# Side-chain replacements in an antibody Fv against the GRAM domain of GEM-like protein 8

The target is the GRAM domain of putative GEM-like protein 8 from Arabidopsis thaliana, and the binder is an antibody Fv.

Target sequence: KIYKRLFKVSDEEKLFKAYQCYLSTTAGPIAGLLFISSKKIAFCSERSIKVASPQGELNRVHYKVSIPLCKINGVNQSQ

Starting Fv: VH: QITLKESGPTLVKPTQTLTLTCTFSGFSGSTVILGISWIRQPPGKALEWLASIDFTDDKYNNPSLKSRLTVTKDTSKNQVVLTMTNMDPVDTATYYCARSMLGPEDNYYLEIWGQGTLVTVSS VL: DIQMTQSPSSLSTSVGDRVTITCRASQDIDNDLAWYQQKPGKAPKLLIYAADRLQSGVASRFSGSGSGTDFTFTISSLQPEDVATYFCQQDDDYPYTFGQGTKLEIK

Modelled complex:
């Protein structure tokens, strides 16, 4: 199960939808999957990025964002 | 609309390695590929799941065949490649690739299948 | 491995009849079950996912029900184009496994 593998999911949490989308960041748009559940909105990038280890070696990790629904004040639609 | 097509040899000798390529098309350049699975069907027999690779490149192999299977993805070519070592006549089957999708409760199902390619293993 | 057992293995009935096919899992798989139709020489086609959800573009005469270990697939009124083999598949745990299939024919 891909959503449960990517994020911490409680037994009570239900996934409602998964969307292909872009996440706008200060470094530009990042393609990935957006997940909407009963508890949170979550995003995982399709492409990994290189991150230096403490030893200086480059590792690849996916960009992830997780925002609990209780932290969301509003949703706006813009063009 | 997304389409899948399997390619590779149709005849393989026992002990040889089979390499099959699944080529997918019909994407916009920004479409995320959720996952690709390989399934086979011996003539007149049930379907058998072989392997999957998801969009984060995590890989899953059928434990009964784990040491024989390698699955890789080349996103620059829109391809997923299955390698299966030490082929035997019992491995004669039609091989399919299929696009994996998520349902409402993280249900995994095979939405779109390729046409399949028959691979015969004989001397 | 989760074993999927279909019943019956084959079925011959008349146009307009109601068709029922069952699938039993060797352990609880919640609603992690899909139904596929396969016509001779063709790849399987997804009909039902999540046990009871109809895939887009699939005729409304097809339906699914069940949860846990016992699942039912129904064709409310058999049509000539429904001659095929039908498979269930569980997606609860690896390895994903298929039922042995039910061959449906018209008398």
């Amino acid at each position: 199960k891909i959503y449960k593998r990517l994020f911490k999911v409680s037994d009570e949490e239900k996934l409602f939808k998964a969307y292909q989308c872009y996440l706008s960041t200060t470094a530009g748009p990042i393609a990935g999957l957006l997940f909407i559940s009963s508890k949170k909105i979550a995003f995982c990038s399709e492409r990994s990025i290189k991150v230096a280890s403490p030893q200086g070696e480059l590792n690849r990790v996916h960009y992830k964002v997780s925002i609990p629904l209780c932290k969301i004040n509003g949703v706006n639609q813009s063009q | 609309q997304i389409t899948l097509k399997e390619s590779g040899p149709t005849l393989v000798k026992p002990t040889q390695t089979l390499t099959l390529t699944c080529t997918f098309s019909g994407f916009s350049g920004s479409t995320v590929i959720l996952g690709i699975s390989w399934i086979r069907q011996p003539p007149g027999k049930a379907l058998e799941w072989l392997a999957s690779i998801d969009f984060t490149d995590d890989k899953y192999n059928n434990p009964s065949l784990k040491s024989r299977l390698t699955v890789t993805k080349d996103t620059s070519k829109n391809q997923v490649v299955l390698t299966m070592t030490n082929m035997d006549p019992v491995d004669t089957a039609t091989y399919y690739c299929a696009r994996s999708m998520l349902g409402p409760e993280d249900n995994y199902y095979l939405e779109i299948w390729g046409q399949g390619t028959l691979v015969t293993v004989s001397s | 491995d989760i074993q999927m057992t279909q019943s019956p293995s084959s079925l011959s009935t008349s146009v307009g009849d109601r068709v029922t096919i069952t699938c039993r899992a060797s352990q609880d798989i919640d609603n992690d079950l899909a139904w596929y139709q396969q016509k001779p020489g063709k790849a399987p086609k997804l009909l039902i996912y999540a046990a009871d959800r109809l895939q887009s573009g699939v005729a409304s005469r097809f339906s699914g029900s069940g949860s846990g270990t016992d699942f039912t697939f129904t064709i409310s009124s058999l049509q000539p184009e429904d001659v095929a083999t039908y498979f269930c598949q569980q997606d609860d745990d690896y390895p994903y496994t298929f039922g042995q299939g039910t061959k449906l024919e018209i008398k």

The modelled site on the target combines K1 and the helix from I2 to L6 with a strand surface that includes A18, Q20, Y22, L33, F35 and C44. Target loop residues, among them K14, L15, E46 and H62, complete it. Numbering is sequential along each chain and follows no antibody scheme.

All structures and effects on binding described here are computed, not measured. Each design is made from, and compared with, the best one so far, called the reference.

## 1. VH V32->S + D106->L

VH V32 lies in CDR-H1 and VH D106 in CDR-H3. Neither has assignable contacts, because the starting Fv cannot be placed reliably on the target. In this variant, predicted recognition of the target is poorer than in the reference. Its placement is also uncertain, so no contact explains the decline.

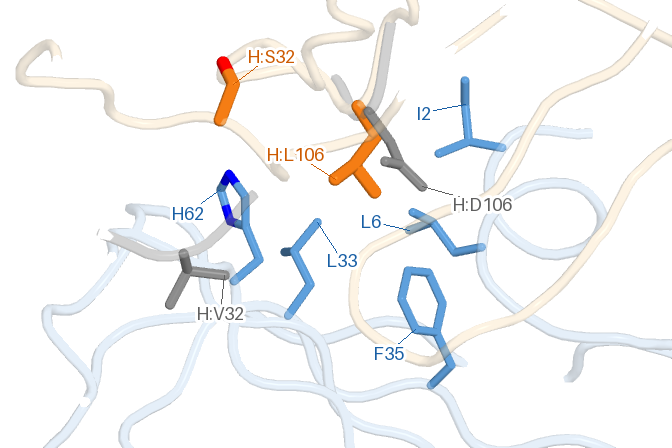
VH V32->S + D106->L near target I2, L6, L33, F35 and H62, with the old binder laid onto the new pose, old side chains gray, new ones orange and target residues blue. Dashes in these pictures mark polar contacts in a single prediction; some don't hold up in repeat predictions, and the text doesn't count them.

## 2. VH S30->D

This replacement adds a negative charge to CDR-H1, at a serine whose partners are unknown. The calculation places the design about level with the reference. The binding mode remains unresolved, and the starting Fv stays the reference.

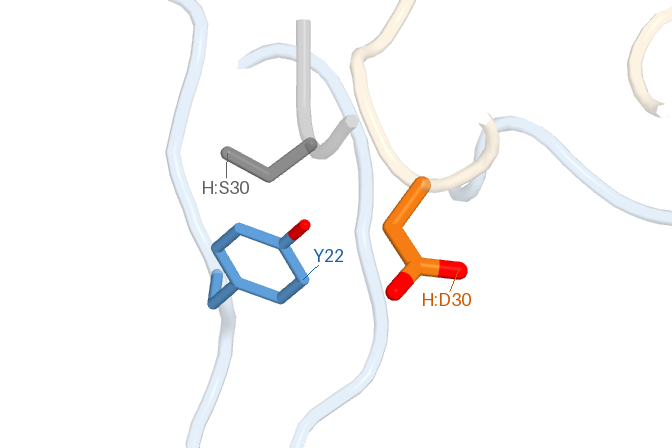
VH S30->D shown with target Y22.

## 3. VH T56->I

VH T56, in CDR-H2, likewise has no defined partner. Isoleucine keeps its branched shape but exchanges the hydroxyl for hydrocarbon. Predicted binding moves upward, and the replacement is carried forward.

The Fv now takes a definite position, with VH I56 resting against target H62. A branched nonpolar side chain plausibly covers the histidine ring better than the smaller, more polar threonine.

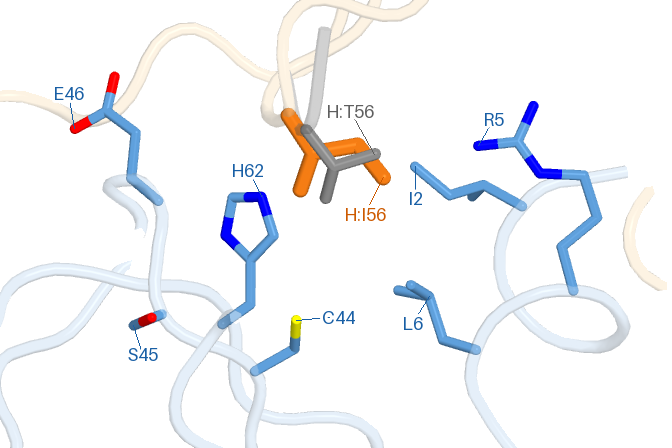
VH T56->I with target H62 and nearby I2, R5, L6 and C44 to E46.

## 4. VH L102->I + Y108->D

Both positions are in CDR-H3. VH L102 lies against target I2, L15 and F35, while VH Y108 contacts target K1 and I2 and hydrogen-bonds to the I2 backbone. With this pair, interaction with the target is expected to be favoured, and the design becomes the reference.

VH I102 now meets target A18, and VH D108 hydrogen-bonds to the backbone of target K1. Elsewhere, VH V32 leaves target L33, and VH D58 loses its packing and salt bridge with target R5. A small acidic residue may suit the lysine-rich start of the target, but the gain cannot be assigned to either replacement alone.

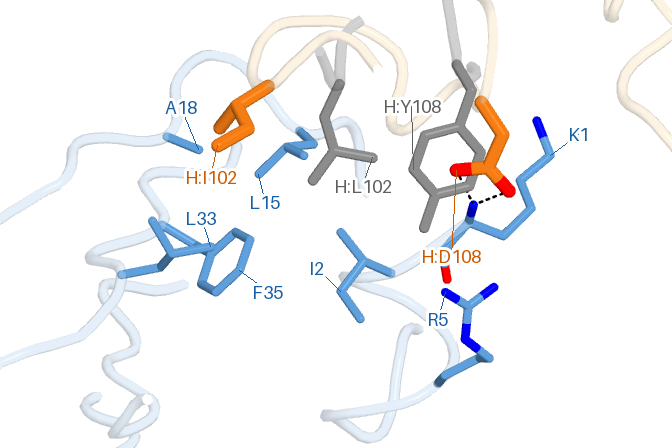
VH L102->I + Y108->D with target K1, I2, R5, L15, A18, L33 and F35.

## 5. VL R53->N

VL R53, in CDR-L2, makes no lasting contact with the target. Its replacement leaves predicted affinity about unchanged and is not retained.

The asparagine also stays clear of the target, which probably explains the result. Contacts appear elsewhere, including a salt bridge from VH D58 to target R5, without a net benefit.

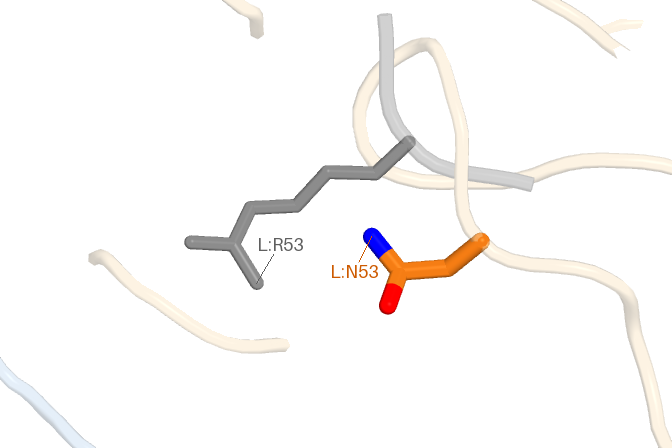
VL R53->N, with no target residue near enough to be drawn.

## 6. VH D54->E + F55->N

In CDR-H2, VH D54 touches target I2 and forms a salt bridge with target R5. VH F55 sits among target I2, L6, L33, C44 and E46. The variant is predicted to bind about as well as the reference, which stays in place.

VH E54 keeps the salt bridge, whereas VH N55 only grazes target Q20, L33 and E46, and VH I56 leaves target H62. VH V32 shifts to target A18 and Y19, and VH L34 reaches target I2. This new CDR-H1 packing may offset the loss of the aromatic ring.

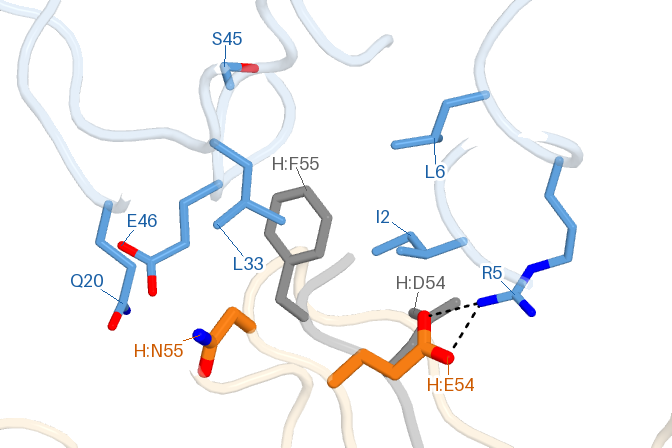
VH D54->E + F55->N with target I2, R5, L6, Q20, L33, S45 and E46.

## 7. VH I56->M + D108->E

VH I56 contacts target H62, and VH D108 bonds to the backbone of target K1. Both replacements lengthen the side chain while keeping its general character. Modelled recognition of the target is poorer than in the reference.

VH M56 reaches target L6 as well as H62, but VH E108 merely brushes target K1. CDR-H1 gains hydrogen bonds to target Q20, while VH V32 and Y60 lose packing. Side-chain length may matter at one or both replaced positions.

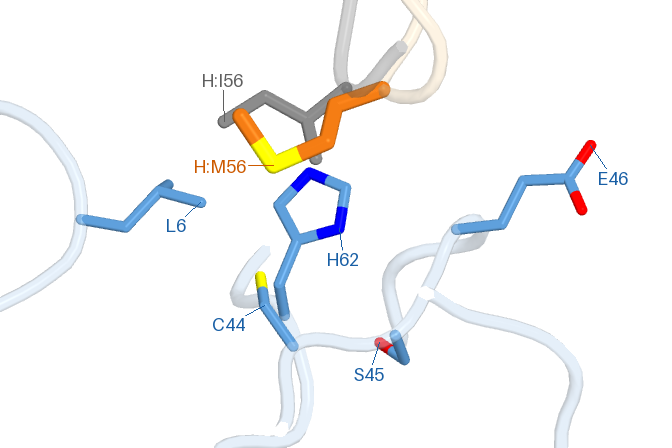
VH I56->M with target L6, C44, S45, E46 and H62.

## 8. VH D106->I + D108->I

VH D106 contacts target K1, Y3 and L15 and hydrogen-bonds to the backbone of target I2, Y3 and K4. VH D108 bonds to the backbone of target K1. The calculation puts this design far below the reference.

No dependable pose remains. Aspartate is well suited to capping the exposed backbone NH groups at the start of a helix, which isoleucine cannot do. Losing that cap is a likely cause, although the two replacements are not separated.

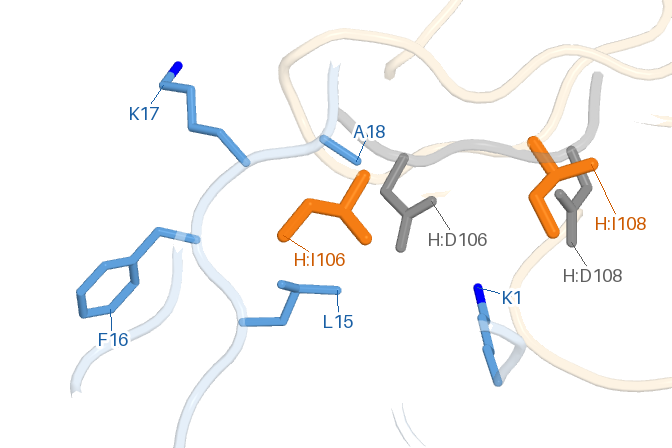
VH D106->I + D108->I with target K1 and L15 to A18, the old binder laid onto the new pose.

## 9. VH G29->Y + I56->H

VH G29, in CDR-H1, has no persistent partner, and VH I56 leans on target H62. Predicted binding moves sharply downward.

The Fv can no longer be positioned with confidence. Tyrosine might disturb a loop shape that needs glycine, or histidine might be too polar to stand in for isoleucine, but there are no contacts to decide between these readings.

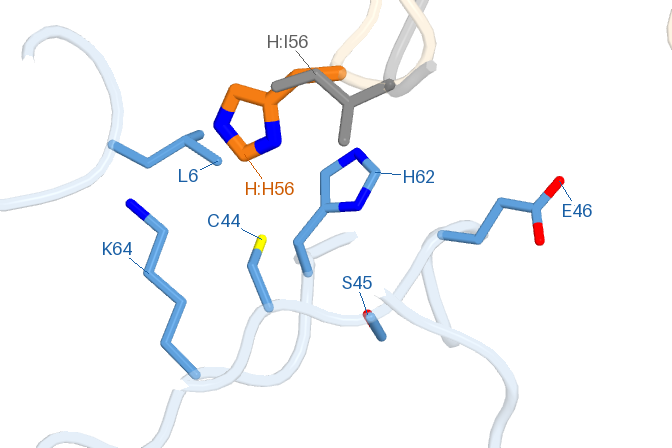
VH I56->H with target L6, C44 to E46, H62 and K64.

## 10. VH F55->M + D108->S

VH F55 covers the largely nonpolar patch around target I2, L6 and L33, and VH D108 holds the backbone of target K1. With this pair, interaction with the target is expected to be strongly disfavoured.

The model gives no trustworthy arrangement of the complex. Removing an aromatic ring and a negative charge together may loosen two parts of the interface at once.

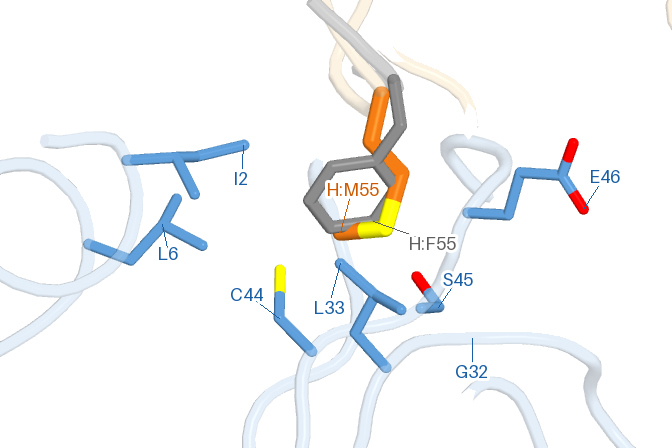
VH F55->M with target I2, L6, G32, L33 and C44 to E46.

## 11. VH F55->M

Here VH F55, which touches target I2, L6, L33, C44 and E46, is replaced alone. The change compromises predicted affinity for the target.

VH M55 keeps target L33, C44 and E46 but misses the helix residues I2 and L6. Some contacts form elsewhere, while the VH D54 salt bridge to target R5 and the VH E105 backbone bond to target L15 disappear. Flexible methionine probably spans helix and strands less well than the ring, although design 6 shows that a rearranged interface can do without it. The larger drop in design 10 suggests that VH D108->S carries a cost of its own there.

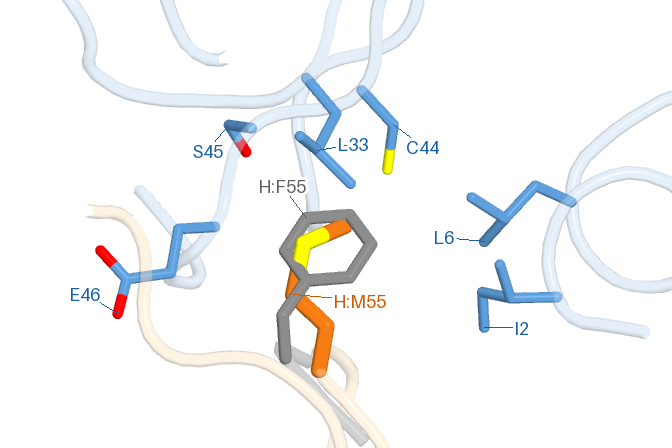
VH F55->M with target I2, L6, L33 and C44 to E46.

## 12. VH E105->G + D108->L

In CDR-H3, VH E105 shares a backbone-to-backbone hydrogen bond with target L15, and VH D108 bonds to the backbone of target K1. The variant is predicted to bind the target far worse.

Its contacts cannot be assigned reliably. Glycine may make the loop too mobile, and the leucine side chain cannot accept a hydrogen bond, so either could contribute.

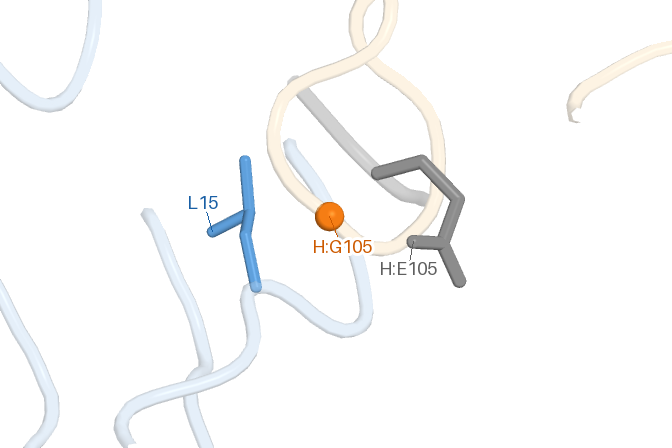
VH E105->G shown with target L15.

## 13. VH V32->K + D106->Y

VH V32 contacts target Q20 and E46, with a backbone hydrogen bond to Q20, while VH D106 caps the target helix. In this variant, computed recognition of the target is much poorer than in the reference.

No clear binding mode emerges. The result fits a need for aspartate at VH 106, as in design 8, but the long, charged lysine at VH 32 could also be responsible.

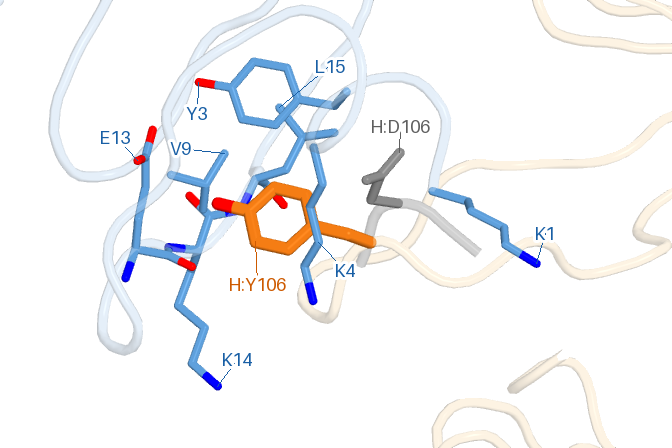
VH D106->Y with target K1, Y3, K4, V9 and E13 to L15.

## 14. VH T31->P + Y60->F

VH T31, in CDR-H1, only skims target Y22 and E46. VH Y60, in CDR-H2, lies against target R5 and hydrogen-bonds to it. The calculation places this design above the reference, and both replacements are carried forward.

VH P31 now sits against target Y22, and VH F60 stays on target R5 without the hydroxyl. VH I33 gains packing with target Q20 and G32 and a backbone hydrogen bond to Q20. Meanwhile, VH V32 gives up its packing on target Q20 and E46, and VH I102 leaves target A18. Proline may hold CDR-H1 in a shape that fits the strands, though its effect is not separated from that of VH F60.

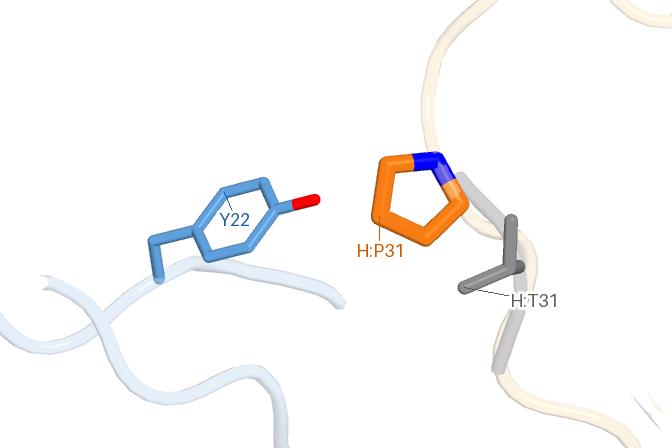
VH T31->P shown with target Y22.

## 15. VH D54->E + G103->M

VH D54 touches target I2 and pairs with target R5, while VH G103, in CDR-H3, makes only glancing contact with target L15. Predicted binding moves steeply downward from the new reference.

The pose becomes unreliable. Because VH E54 is tolerated in design 6, the added bulk at VH 103 is the likelier cause, but the different surrounding sequence leaves this uncertain.

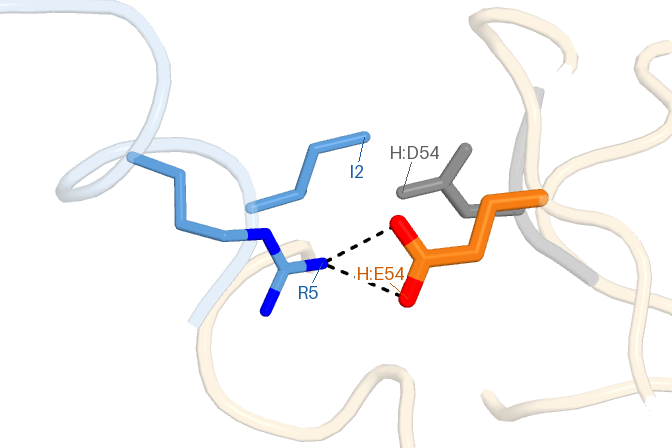
VH D54->E with target I2 and R5.

## 16. VH I33->T

VH I33, in CDR-H1, nestles against target Q20, G32, L33 and E46 and makes a backbone hydrogen bond to Q20. With threonine here, interaction with the target is expected to be disfavoured.

VH T33 hydrogen-bonds to target Q20 and still touches Q20 and L33, but no longer reaches target G32 or E46. VH P31 gains contacts with target Q20 and C21, which apparently do not make up for the smaller nonpolar surface.

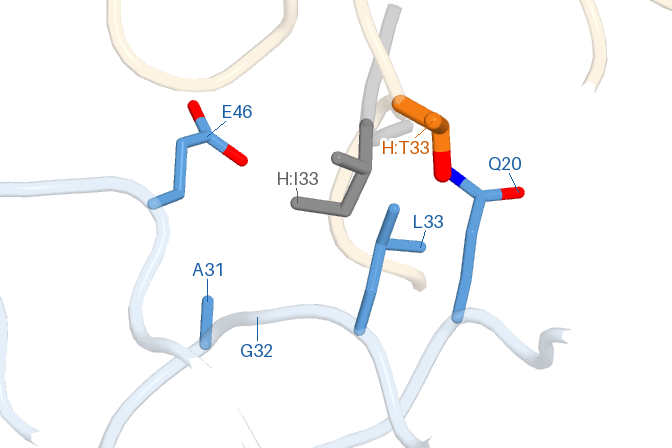
VH I33->T with target Q20, A31, G32, L33 and E46.

## 17. VH I56->S + E105->G

VH I56 rests on target H62. In this reference, VH E105 forms a salt bridge with target K14 in addition to its backbone bond with target L15. The pair lowers predicted affinity and is not retained.

VH S56 makes a backbone hydrogen bond to target H62 in place of the packing. VH G105 keeps the bond to target L15 but cannot form the salt bridge. Backbone bonds seem insufficient to replace what one or both side chains provide.

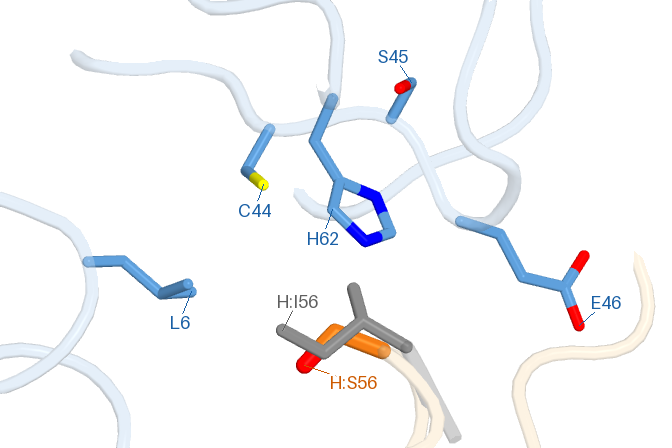
VH I56->S with target L6, C44, S45, E46 and H62.

## The final design and what the predictions favour

Design 14 is the best overall, carrying VH T31->P + T56->I + Y60->F + L102->I + Y108->D. Its predicted binding is far better than that of the starting Fv, and its interface is modelled with moderate confidence.

Final Fv: VH: QITLKESGPTLVKPTQTLTLTCTFSGFSGSPVILGISWIRQPPGKALEWLASIDFIDDKFNNPSLKSRLTVTKDTSKNQVVLTMTNMDPVDTATYYCARSMIGPEDNDYLEIWGQGTLVTVSS VL: DIQMTQSPSSLSTSVGDRVTITCRASQDIDNDLAWYQQKPGKAPKLLIYAADRLQSGVASRFSGSGSGTDFTFTISSLQPEDVATYFCQQDDDYPYTFGQGTKLEIK

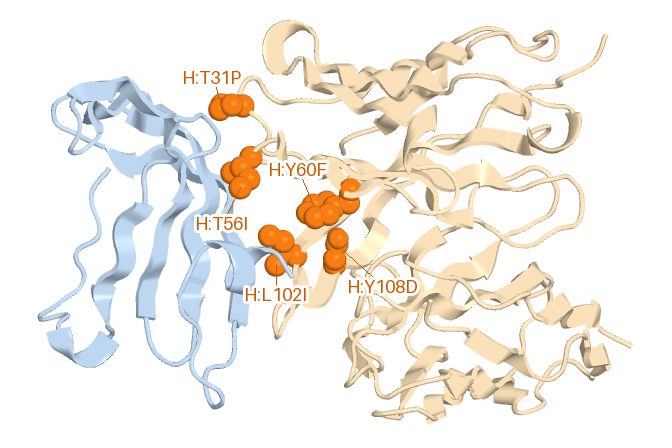
The whole final complex, with the target pale blue, the binder pale orange and the side chains that differ from the start as orange spheres.

The predictions favour acidic side chains around the target's basic helix and neighbouring loop. VH D106 caps the helix, VH D54 and D58 pair with target R5, VH E105 pairs with target K14, and VL D32 pairs with target K1. Aspartate also appears preferred at VH 108, although it has no steady contact in the final model. The evidence for VH 105, 106 and 108 comes from paired replacements, and VH D58 and VL D32 are never varied.

Across the rest of the site, the predictions favour rings and branched nonpolar side chains. Single replacements support VH I33 on the strand surface, VH F55 between helix and strands, and VH I56 against target H62. VH P31 on target Y22, VH F60 on target R5 and VH I102 on target I2 and F35 complete the packing, each having entered as part of a pair.

The predictions disfavour threonine at VH 33 or 56 and methionine at VH 55. They also disfavour combinations that replace the acidic residues of CDR-H3 or put large side chains on the glycines at VH 29 and 103. New contacts alone are a poor guide, since several designs gain them and still have weaker predicted binding.